User: The target is a YbaB/EbfC DNA-binding family protein from Knoellia subterranea.

Target sequence: MVTMSTDLSRLVAQAHAASQWRTEVDRLSGSGEFEGVTVEVTGSGAVSSLDVSDAACADGGRTLSQRIVAAVRAAQDDLAAQIRRSAIVTFGEDSEQVRMATAGGEQRLGRTASVIDTDFVQTGDGPIGANR

Starting minibinder sequence: SEEAKKFREEFLEIIRNSSKEELREKTVELVKKYVDDDEKELLEEFEKKLLGAKDPEEIAKAFYKAFSSEEMQKKFKGLDIGQMVFLFVLYQQ

The predicted pose of the binder on its target:
């Protein structure tokens, strides 16, 4: 029941809004810190920097590895939270756009799937599947 | 309509699970699944326009032209094409 030009204009506006928001999300970065290790991740979720203090090295390589993994998870969680906040500000908290964009986008836009996949692939033994 | 709901659910699965390189082809195949043989010209036009679209406006035009026909509007009554265009462009980039 809508005119042809109105429908097209609406679809073009939707396409531009998606393109603009994608550009905004691509500029985000996540940051995380855990026990002397600081990590930054890009908008794709890839690690872009890793800083390790001398103190973080003092307890051996296994402890350092655990600190690095925790810092990466914190950075990825920070990125995911930023993407969710951006979607809420842009589209409204209860919008279908927020639900659809963030649920799918957290795996593709923020790349948090690597954390989830690592937990399931390596162990799967815990009651919730989060343990090793 | 019932077809619109099923189409929407399948489209969302494509969005969630496809790489951006696969998205255009899988969307064309989804539309082919729901369109009768007597709409062959519509399908060929949609495929050509979507696979060749170079920017968000061309994508919007491809969806508009395919889904604005009387037959498609009747078949997919209640389908939110604007939302489809939004998600497609978001994940195509």
């Amino acid at each position: 029941m809508v005119t042809m030009s109105t429908d097209l204009s609406r679809l073009v506006a939707q396409a531009h809004a998606a393109s603009q928001w994608r550009t905004e999300v691509d500029r985000l970065s996540g940051s995380g810190e855990f026990e002397g290790v600081t990590v930054e991740v890009t908008g794709s979720g890839a690690v872009s920097s890793l800083d390790v203090s001398d103190a973080a090295c003092a307890d051996g390589g296994r402890t350092l590895s655990q600190r690095i993994v925790a810092a990466v998870r914190a950075a990825q969680d920070d990125l995911a939270a930023q993407i969710r906040r951006s979607a809420i500000v842009t589209f409204g908290e209860d919008s279908e756009q927020v639900r659809m964009a963030t649920a799918g986008g957290e795996q593709r836009l923020g790349r948090t799937a690597s954390v989830i996949d690592t937990d399931f692939v390596q162990t799967g033994d815990g009651p919730i599947g989060a343990n090793r | 309509s019932e077809e619109a709901k099923k189409f929407r659910e399948e489209f969302l699965e494509i969005i969630r699970n496809s790489s951006k390189e696969e998205l255009r082809e899988k969307t064309v195949e989804l539309v082919k699944k729901y369109v009768d043989d007597d709409e062959k010209e519509l399908l060929e036009e949609f495929e050509k326009k979507l696979l060749g679209a170079k920017d968000p406006e061309e994508i919007a035009k491809a969806f508009y032209k395919a889904f604005s026909s009387e037959e498609m509007q009747k078949k997919f009554k209640g389908l939110d094409i604007g939302q489809m265009v939004f998600l497609f462009v978001l994940y195509q980039q």

Advisor: All structures and outcomes here are computed predictions, not laboratory measurements.

User: With the starting binder as the parent, what do D37→E and Y64→H do?

Advisor: The mutant ranks about level with the parent, which stays. In binder helix 4, histidine keeps tyrosine's contacts with target D7, L8 and L11, while its hydrogen bond to the target backbone moves from M4 to T6. Either ring seems to suit this patch. Binder loop position 37 makes no steady contact in either form.

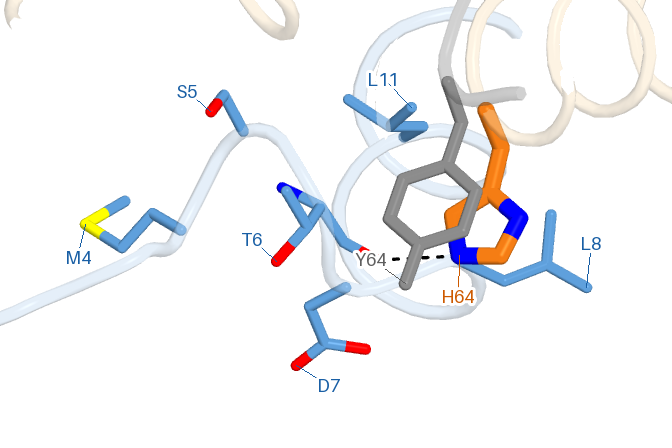
Y64→H near target M4, T6, D7, L8 and L11, with the old side chain gray, the new one orange and target residues blue. These views use one predicted model apiece and draw its polar contacts as dashes; some don't hold up in repeat predictions, and the text doesn't count them.

User: What about F86→L with L87→H?

Advisor: This is expected to be a far weaker binder. In the parent's helix 6, F86 lies against target Q14, A17, A18 and F91, and L87 meets target M100. Shrinking one side chain and making its neighbor polar may undermine this largely hydrophobic patch, but the mutant cannot be placed reliably.

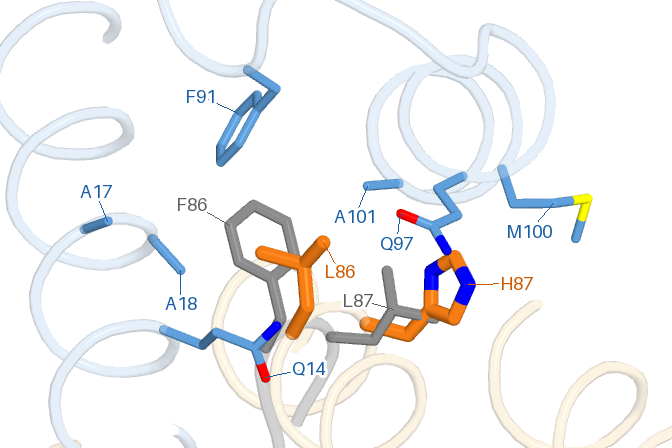
F86→L and L87→H with target Q14, A17, A18, F91 and M100.

User: How do L87→V and L90→K fare?

Advisor: They rank far lower, with no dependable binding pose. Binder L90 normally nestles among target W21, R22 and A101, so lysine might bring positive charge too near that arginine. Valine might also fall short of target M100.

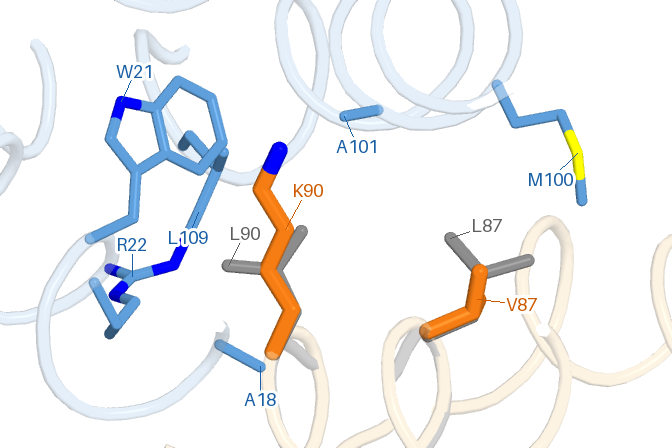
L87→V and L90→K overlaid on the parent's pose, near target W21, R22, M100 and A101.

User: And K20→Q with A60→Q?

Advisor: The pair is expected to hurt badly. Binder K20, in helix 2, only grazes target R108, whereas A60, in helix 4, sits against target L11 and V12. Glutamine plausibly lacks room there, although the mutant's position is too uncertain to confirm this.

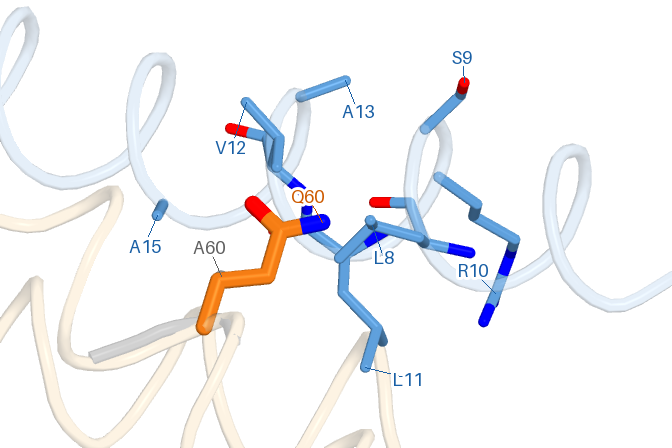
A60→Q superimposed on the parent's pose, beside target L8, L11 and V12.

User: What happens with E57→Y and F86→I?

Advisor: The mutant ranks lower. Binder position 57 touches target V12 either way. Isoleucine at 86 trades target A17 for Q97, and nearby binder L90 loses packing against target R22 and A101, though it gains A18 and a backbone hydrogen bond to R22. Replacing a flat ring with a branched side chain may disturb how helix 6 sits.

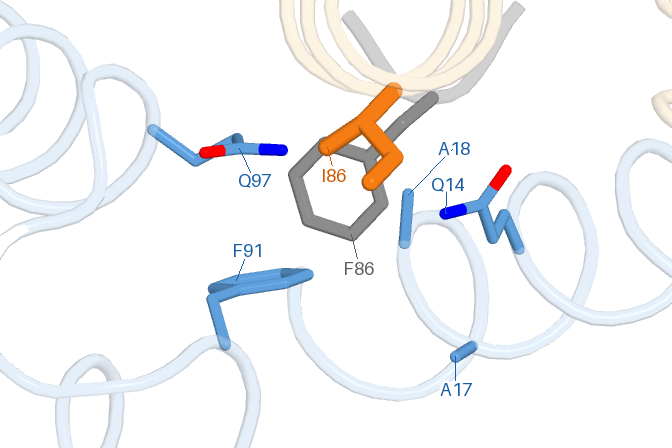
F86→I among target Q14, A17, A18, F91 and Q97.

User: What about S18→E, D80→Y and Q93→Y?

Advisor: These loop substitutions are expected to give a weaker binder. Each removes a polar link: binder S18's backbone hydrogen bond to target R108, D80's salt bridge with target R10, and Q93's hydrogen bond to target S19. Little replaces them, as Y93 merely brushes target R22.

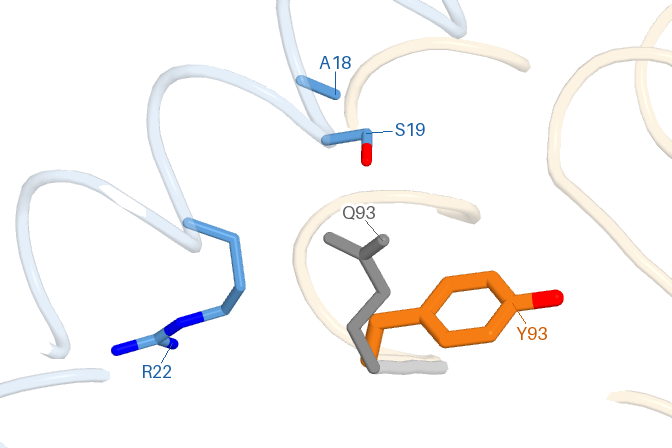
Q93→Y beside target A18, S19 and R22.

User: How does the mutant with L12→E, Y64→H and V89→T compare?

Advisor: It ranks higher and becomes the parent, carrying all three substitutions forward. In binder helix 1, E12 keeps leucine's contact with target M100 and adds a salt bridge to R99, despite the like charge of target E96 nearby. Binder H64 rests on target D7, L8 and L11, while T89, similar in size to valine, stays against target A15 and A18. The salt bridge is a plausible contributor, since Y64→H appeared in a neutral mutant, but no substitution is isolated.

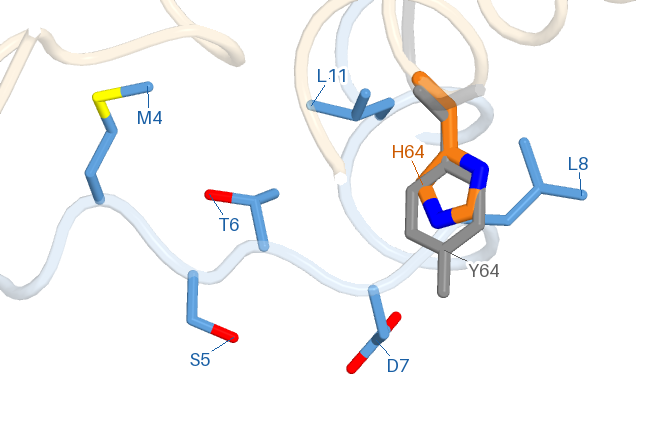
Y64→H alongside target M4, D7, L8 and L11.

User: From this parent, what do E12→K and Y91→T do?

Advisor: They are expected to hurt. Binder K12 pairs with target E96 instead of R99 and leaves M100. In helix 6, Y91 spans target G105, R108 and L109, but the shorter threonine reaches only R108. Binder I15 also loses its backbone hydrogen bond to that arginine. The new charge pair apparently cannot offset these losses.

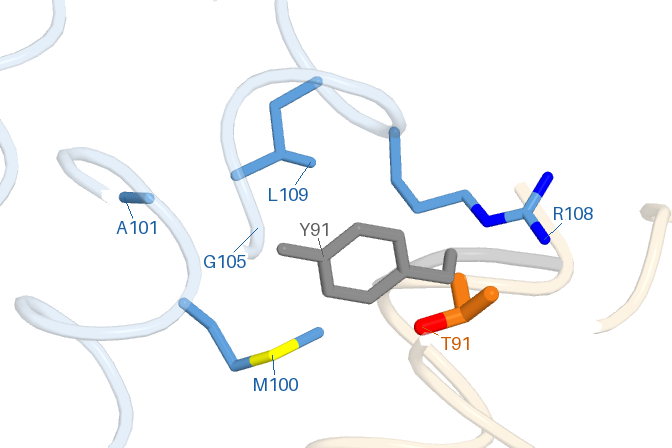
Y91→T near target G105, R108 and L109.

User: And I15→Q with F76→Q?

Advisor: This mutant ranks much lower. Binder I15 touches target M100 and makes a backbone hydrogen bond to R108, while loop residue F76 only skims target M4. Neither glutamine holds a contact, and the pose shifts, also parting binder S18 from target R108 and binder E57 from target V12. The original hydrophobic residues may help support the binder's shape.

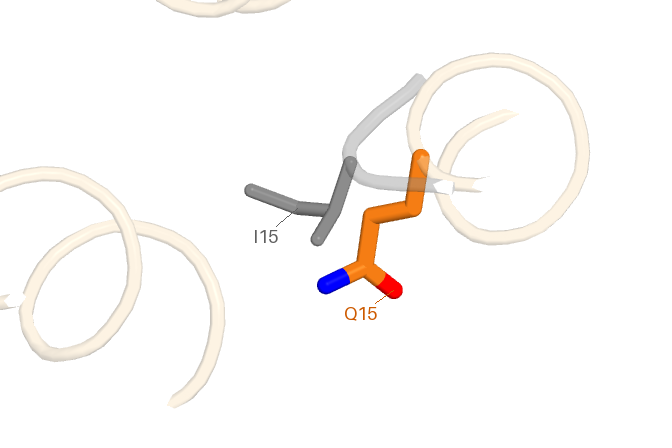
I15→Q with the parent laid onto the mutant's pose and no target residue near enough to draw.

User: What comes of E57→Q, F86→L and T89→I?

Advisor: A far weaker binder is expected, and no reliable pose emerges. In the parent, E57 meets target V12, F86 reaches from target Q14 and A18 across to F91 and Q97, and T89 faces target A15 and A18. Losing the ring while enlarging position 89 could spoil the fit of helix 6.

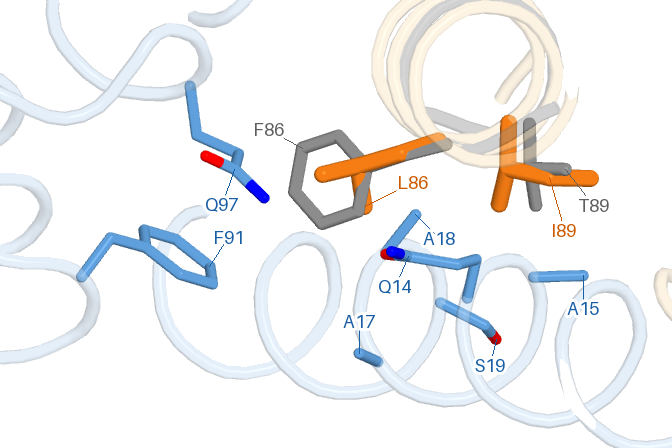
F86→L and T89→I overlaid on the parent's pose, near target A15, A18, F91 and Q97.

User: How about S19→A, P56→A and F76→L?

Advisor: Together they rank lower. In binder helix 4, P56 contacts target A15 and S19, whereas alanine contacts A15 and H16. Binder positions 19 and 76 hardly engage the target before or after. Elsewhere there are both gains and losses, so the contacts offer no clear explanation.

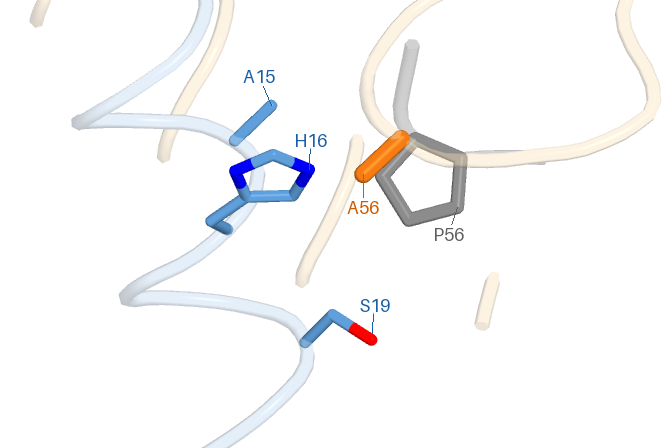
P56→A next to target A15, H16 and S19.

User: What do A60→N and T89→Y do?

Advisor: They are expected to hurt severely. Both enlarge a compact binder residue facing a target helix, A60 at target L11 and V12, and T89 at target A15 and A18. Crowding is a reasonable inference, though there is no trustworthy pose to inspect.

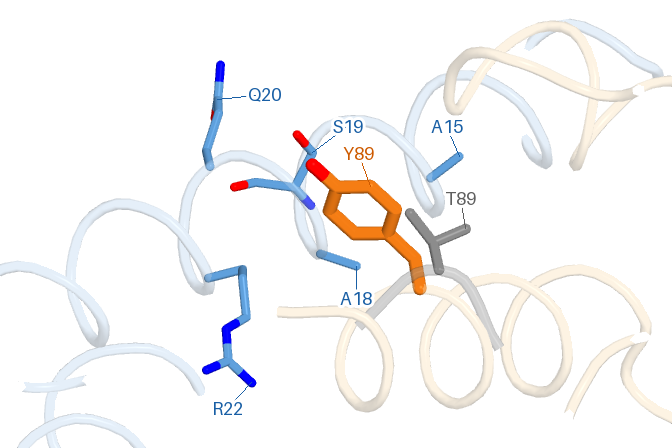
T89→Y superimposed on the parent's pose, beside target A15, A18, S19 and R22.

User: And F86→D with T89→I?

Advisor: The mutant ranks far below the parent. Aspartate touches target A18 and hydrogen-bonds to Q97, but gives up the ring's contacts with target Q14, A17 and F91. Although binder I89 adds target S19, binder I81 and V85 lose target L11 and A15, respectively. A short, charged side chain probably suits the nonpolar space at 86 poorly.

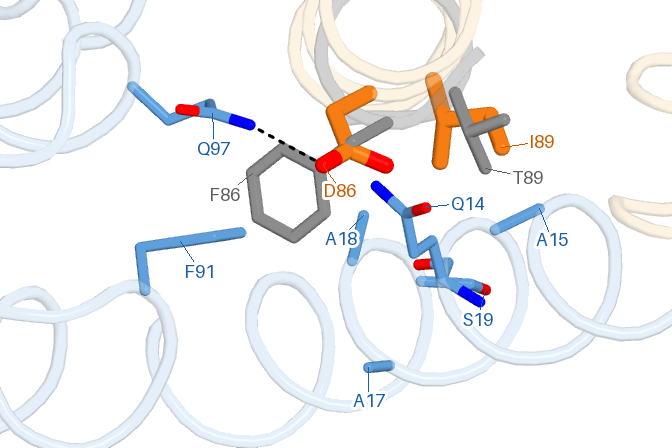
F86→D and T89→I among target A15, A18, S19, F91 and Q97.

User: What about I59→V, Q83→L and T89→L?

Advisor: This is expected to be a much weaker binder. Binder position 59 has no steady target contact, and 83 touches target E96 either way. Leucine at 89 keeps target A15 but loses A18, while binder I15 and Q93 lose target M100 and R22, respectively. Leucine may fit poorly at 89, but these modest changes only partly explain so large a drop.

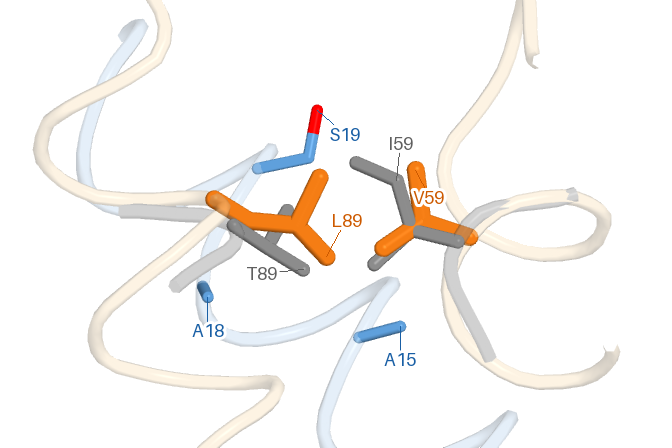
T89→L and I59→V, with target A15, A18 and S19.

User: How do G78→S, L79→Q and L90→A fare?

Advisor: They rank lower. In the binder loop, S78 gains a hydrogen bond to target R10, and position 79 stays peripheral. Alanine at 90 retains target W21 and makes a backbone hydrogen bond to R22, but lacks leucine's packing against target R22 and L109. That lost bulk may outweigh the added polar contacts.

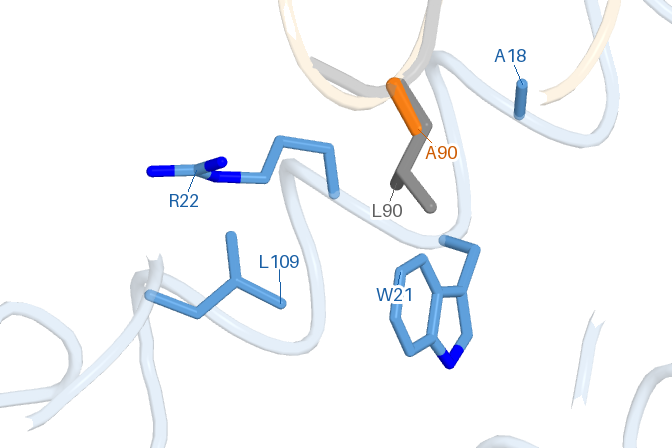
L90→A near target W21, R22 and L109.

User: What happens with S18→D, L79→N and F86→L?

Advisor: The combination is expected to hurt greatly. Binder position 18 loses its backbone hydrogen bond to target R108, and 79 its faint touch on target M4. Leucine at 86 keeps target A18 and Q97 but misses Q14, A17 and F91, again suggesting that the ring's reach matters.

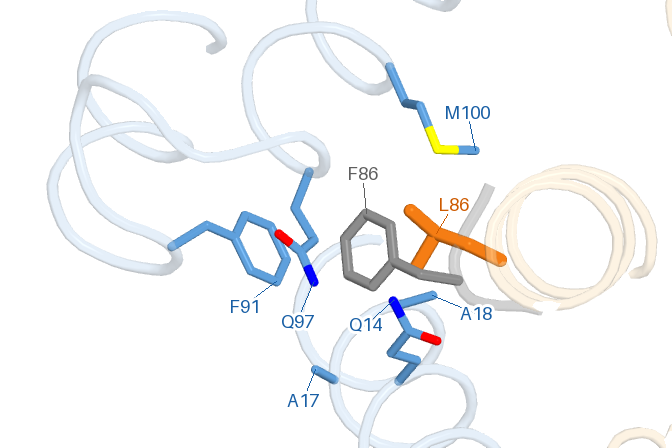
F86→L with target Q14, A17, A18, F91 and Q97.

User: And R16→F with S19→P?

Advisor: This mutant is expected to be a stronger binder, and it becomes the parent. In binder helix 1, R16 only brushes the target, whereas phenylalanine lies against target M100, A103 and G104. The small alanine and glycine plausibly leave a flat surface for the ring. Binder P19, like serine, scarcely meets target R108, but it might stiffen its loop, so the credit cannot be divided.

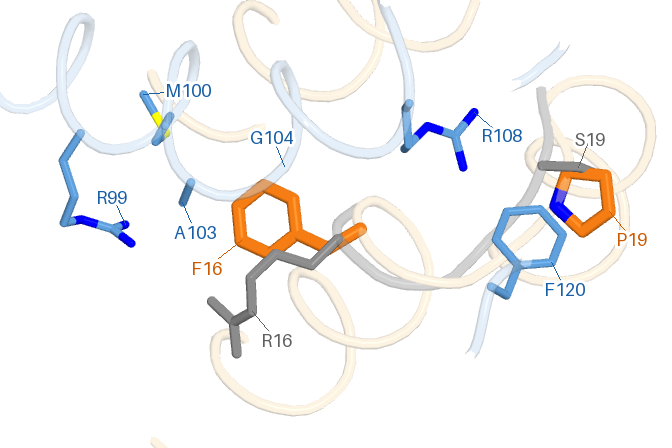
R16→F and S19→P near target M100, A103, G104 and R108.

User: What do F16→Y and I81→V do to this parent?

Advisor: The ranking is essentially unchanged, and the parent is kept. Binder Y16 still covers target A103 and G104, though not M100, and valine at 81 preserves the contact with target L11. Binder K61 also picks up target L8. Both conservative substitutions appear tolerated.

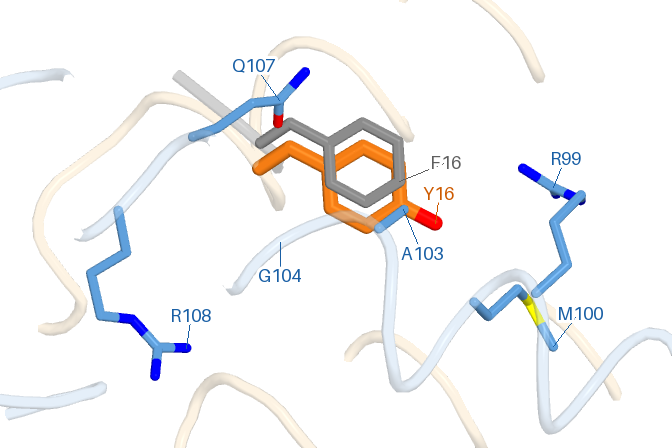
F16→Y beside target M100, A103 and G104.

User: How about L43→A, Q83→S and F86→W?

Advisor: The mutant ranks lower. Tryptophan keeps the contacts with target A18, F91, Q97 and M100 and adds Q14, but serine loses glutamine's contacts with target E96 and M100. Binder position 43, in helix 3, makes no steady target contact, though shrinking it could loosen the fold. The larger ring is therefore not necessarily to blame.

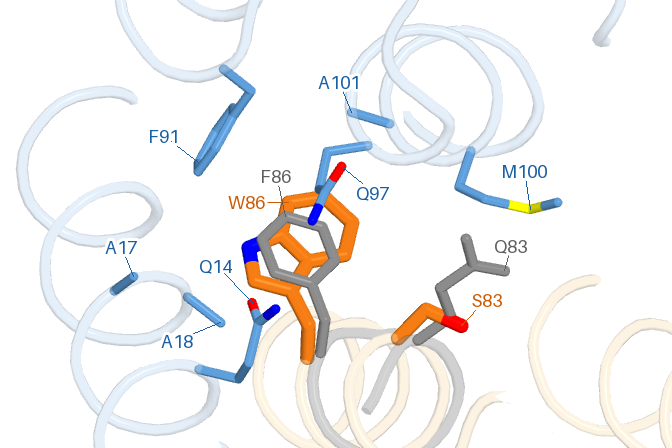
F86→W and Q83→S among target Q14, A18, F91, Q97 and M100.

User: Which design comes out best, and what does this target want from a binder?

Advisor: The best is the current parent, which ranks higher than the start and carries L12→E, R16→F, S19→P, Y64→H and V89→T.

Final sequence: SEEAKKFREEFEEIIFNSPKEELREKTVELVKKYVDDDEKELLEEFEKKLLGAKDPEEIAKAFHKAFSSEEMQKKFKGLDIGQMVFLFTLYQQ

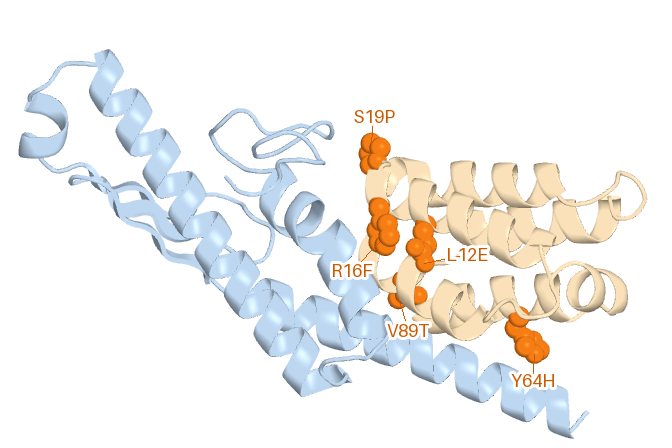
The final complex, with the target pale blue, the binder pale orange and side chains that differ from the start as orange spheres.

The predictions favor a largely hydrophobic helix 6 at the center of the interface: F86 against target A18, F91 and M100, L87 on target M100, L90 against target W21 and R22, and Y91 along target G104 and R108. They favor compact residues facing the target's L11 to A18 stretch, with alanine at binder position 60 and threonine or valine at 89. Histidine or tyrosine serves at 64.

In binder helix 1, the favored pattern is glutamate at 12 near target R99, hydrophobic I15, and an aromatic ring at 16 over target A103 and G104. At the edges, binder S18 and D80 keep polar links to target R108 and R10, respectively.

The predictions disfavor enlarging binder positions 60 or 89, removing the ring at 86, shortening 90 or 91, and putting charge at 86 or 90. Because every mutant combines substitutions, each preference is an inference, best supported where the pattern recurs, at 86 and 89.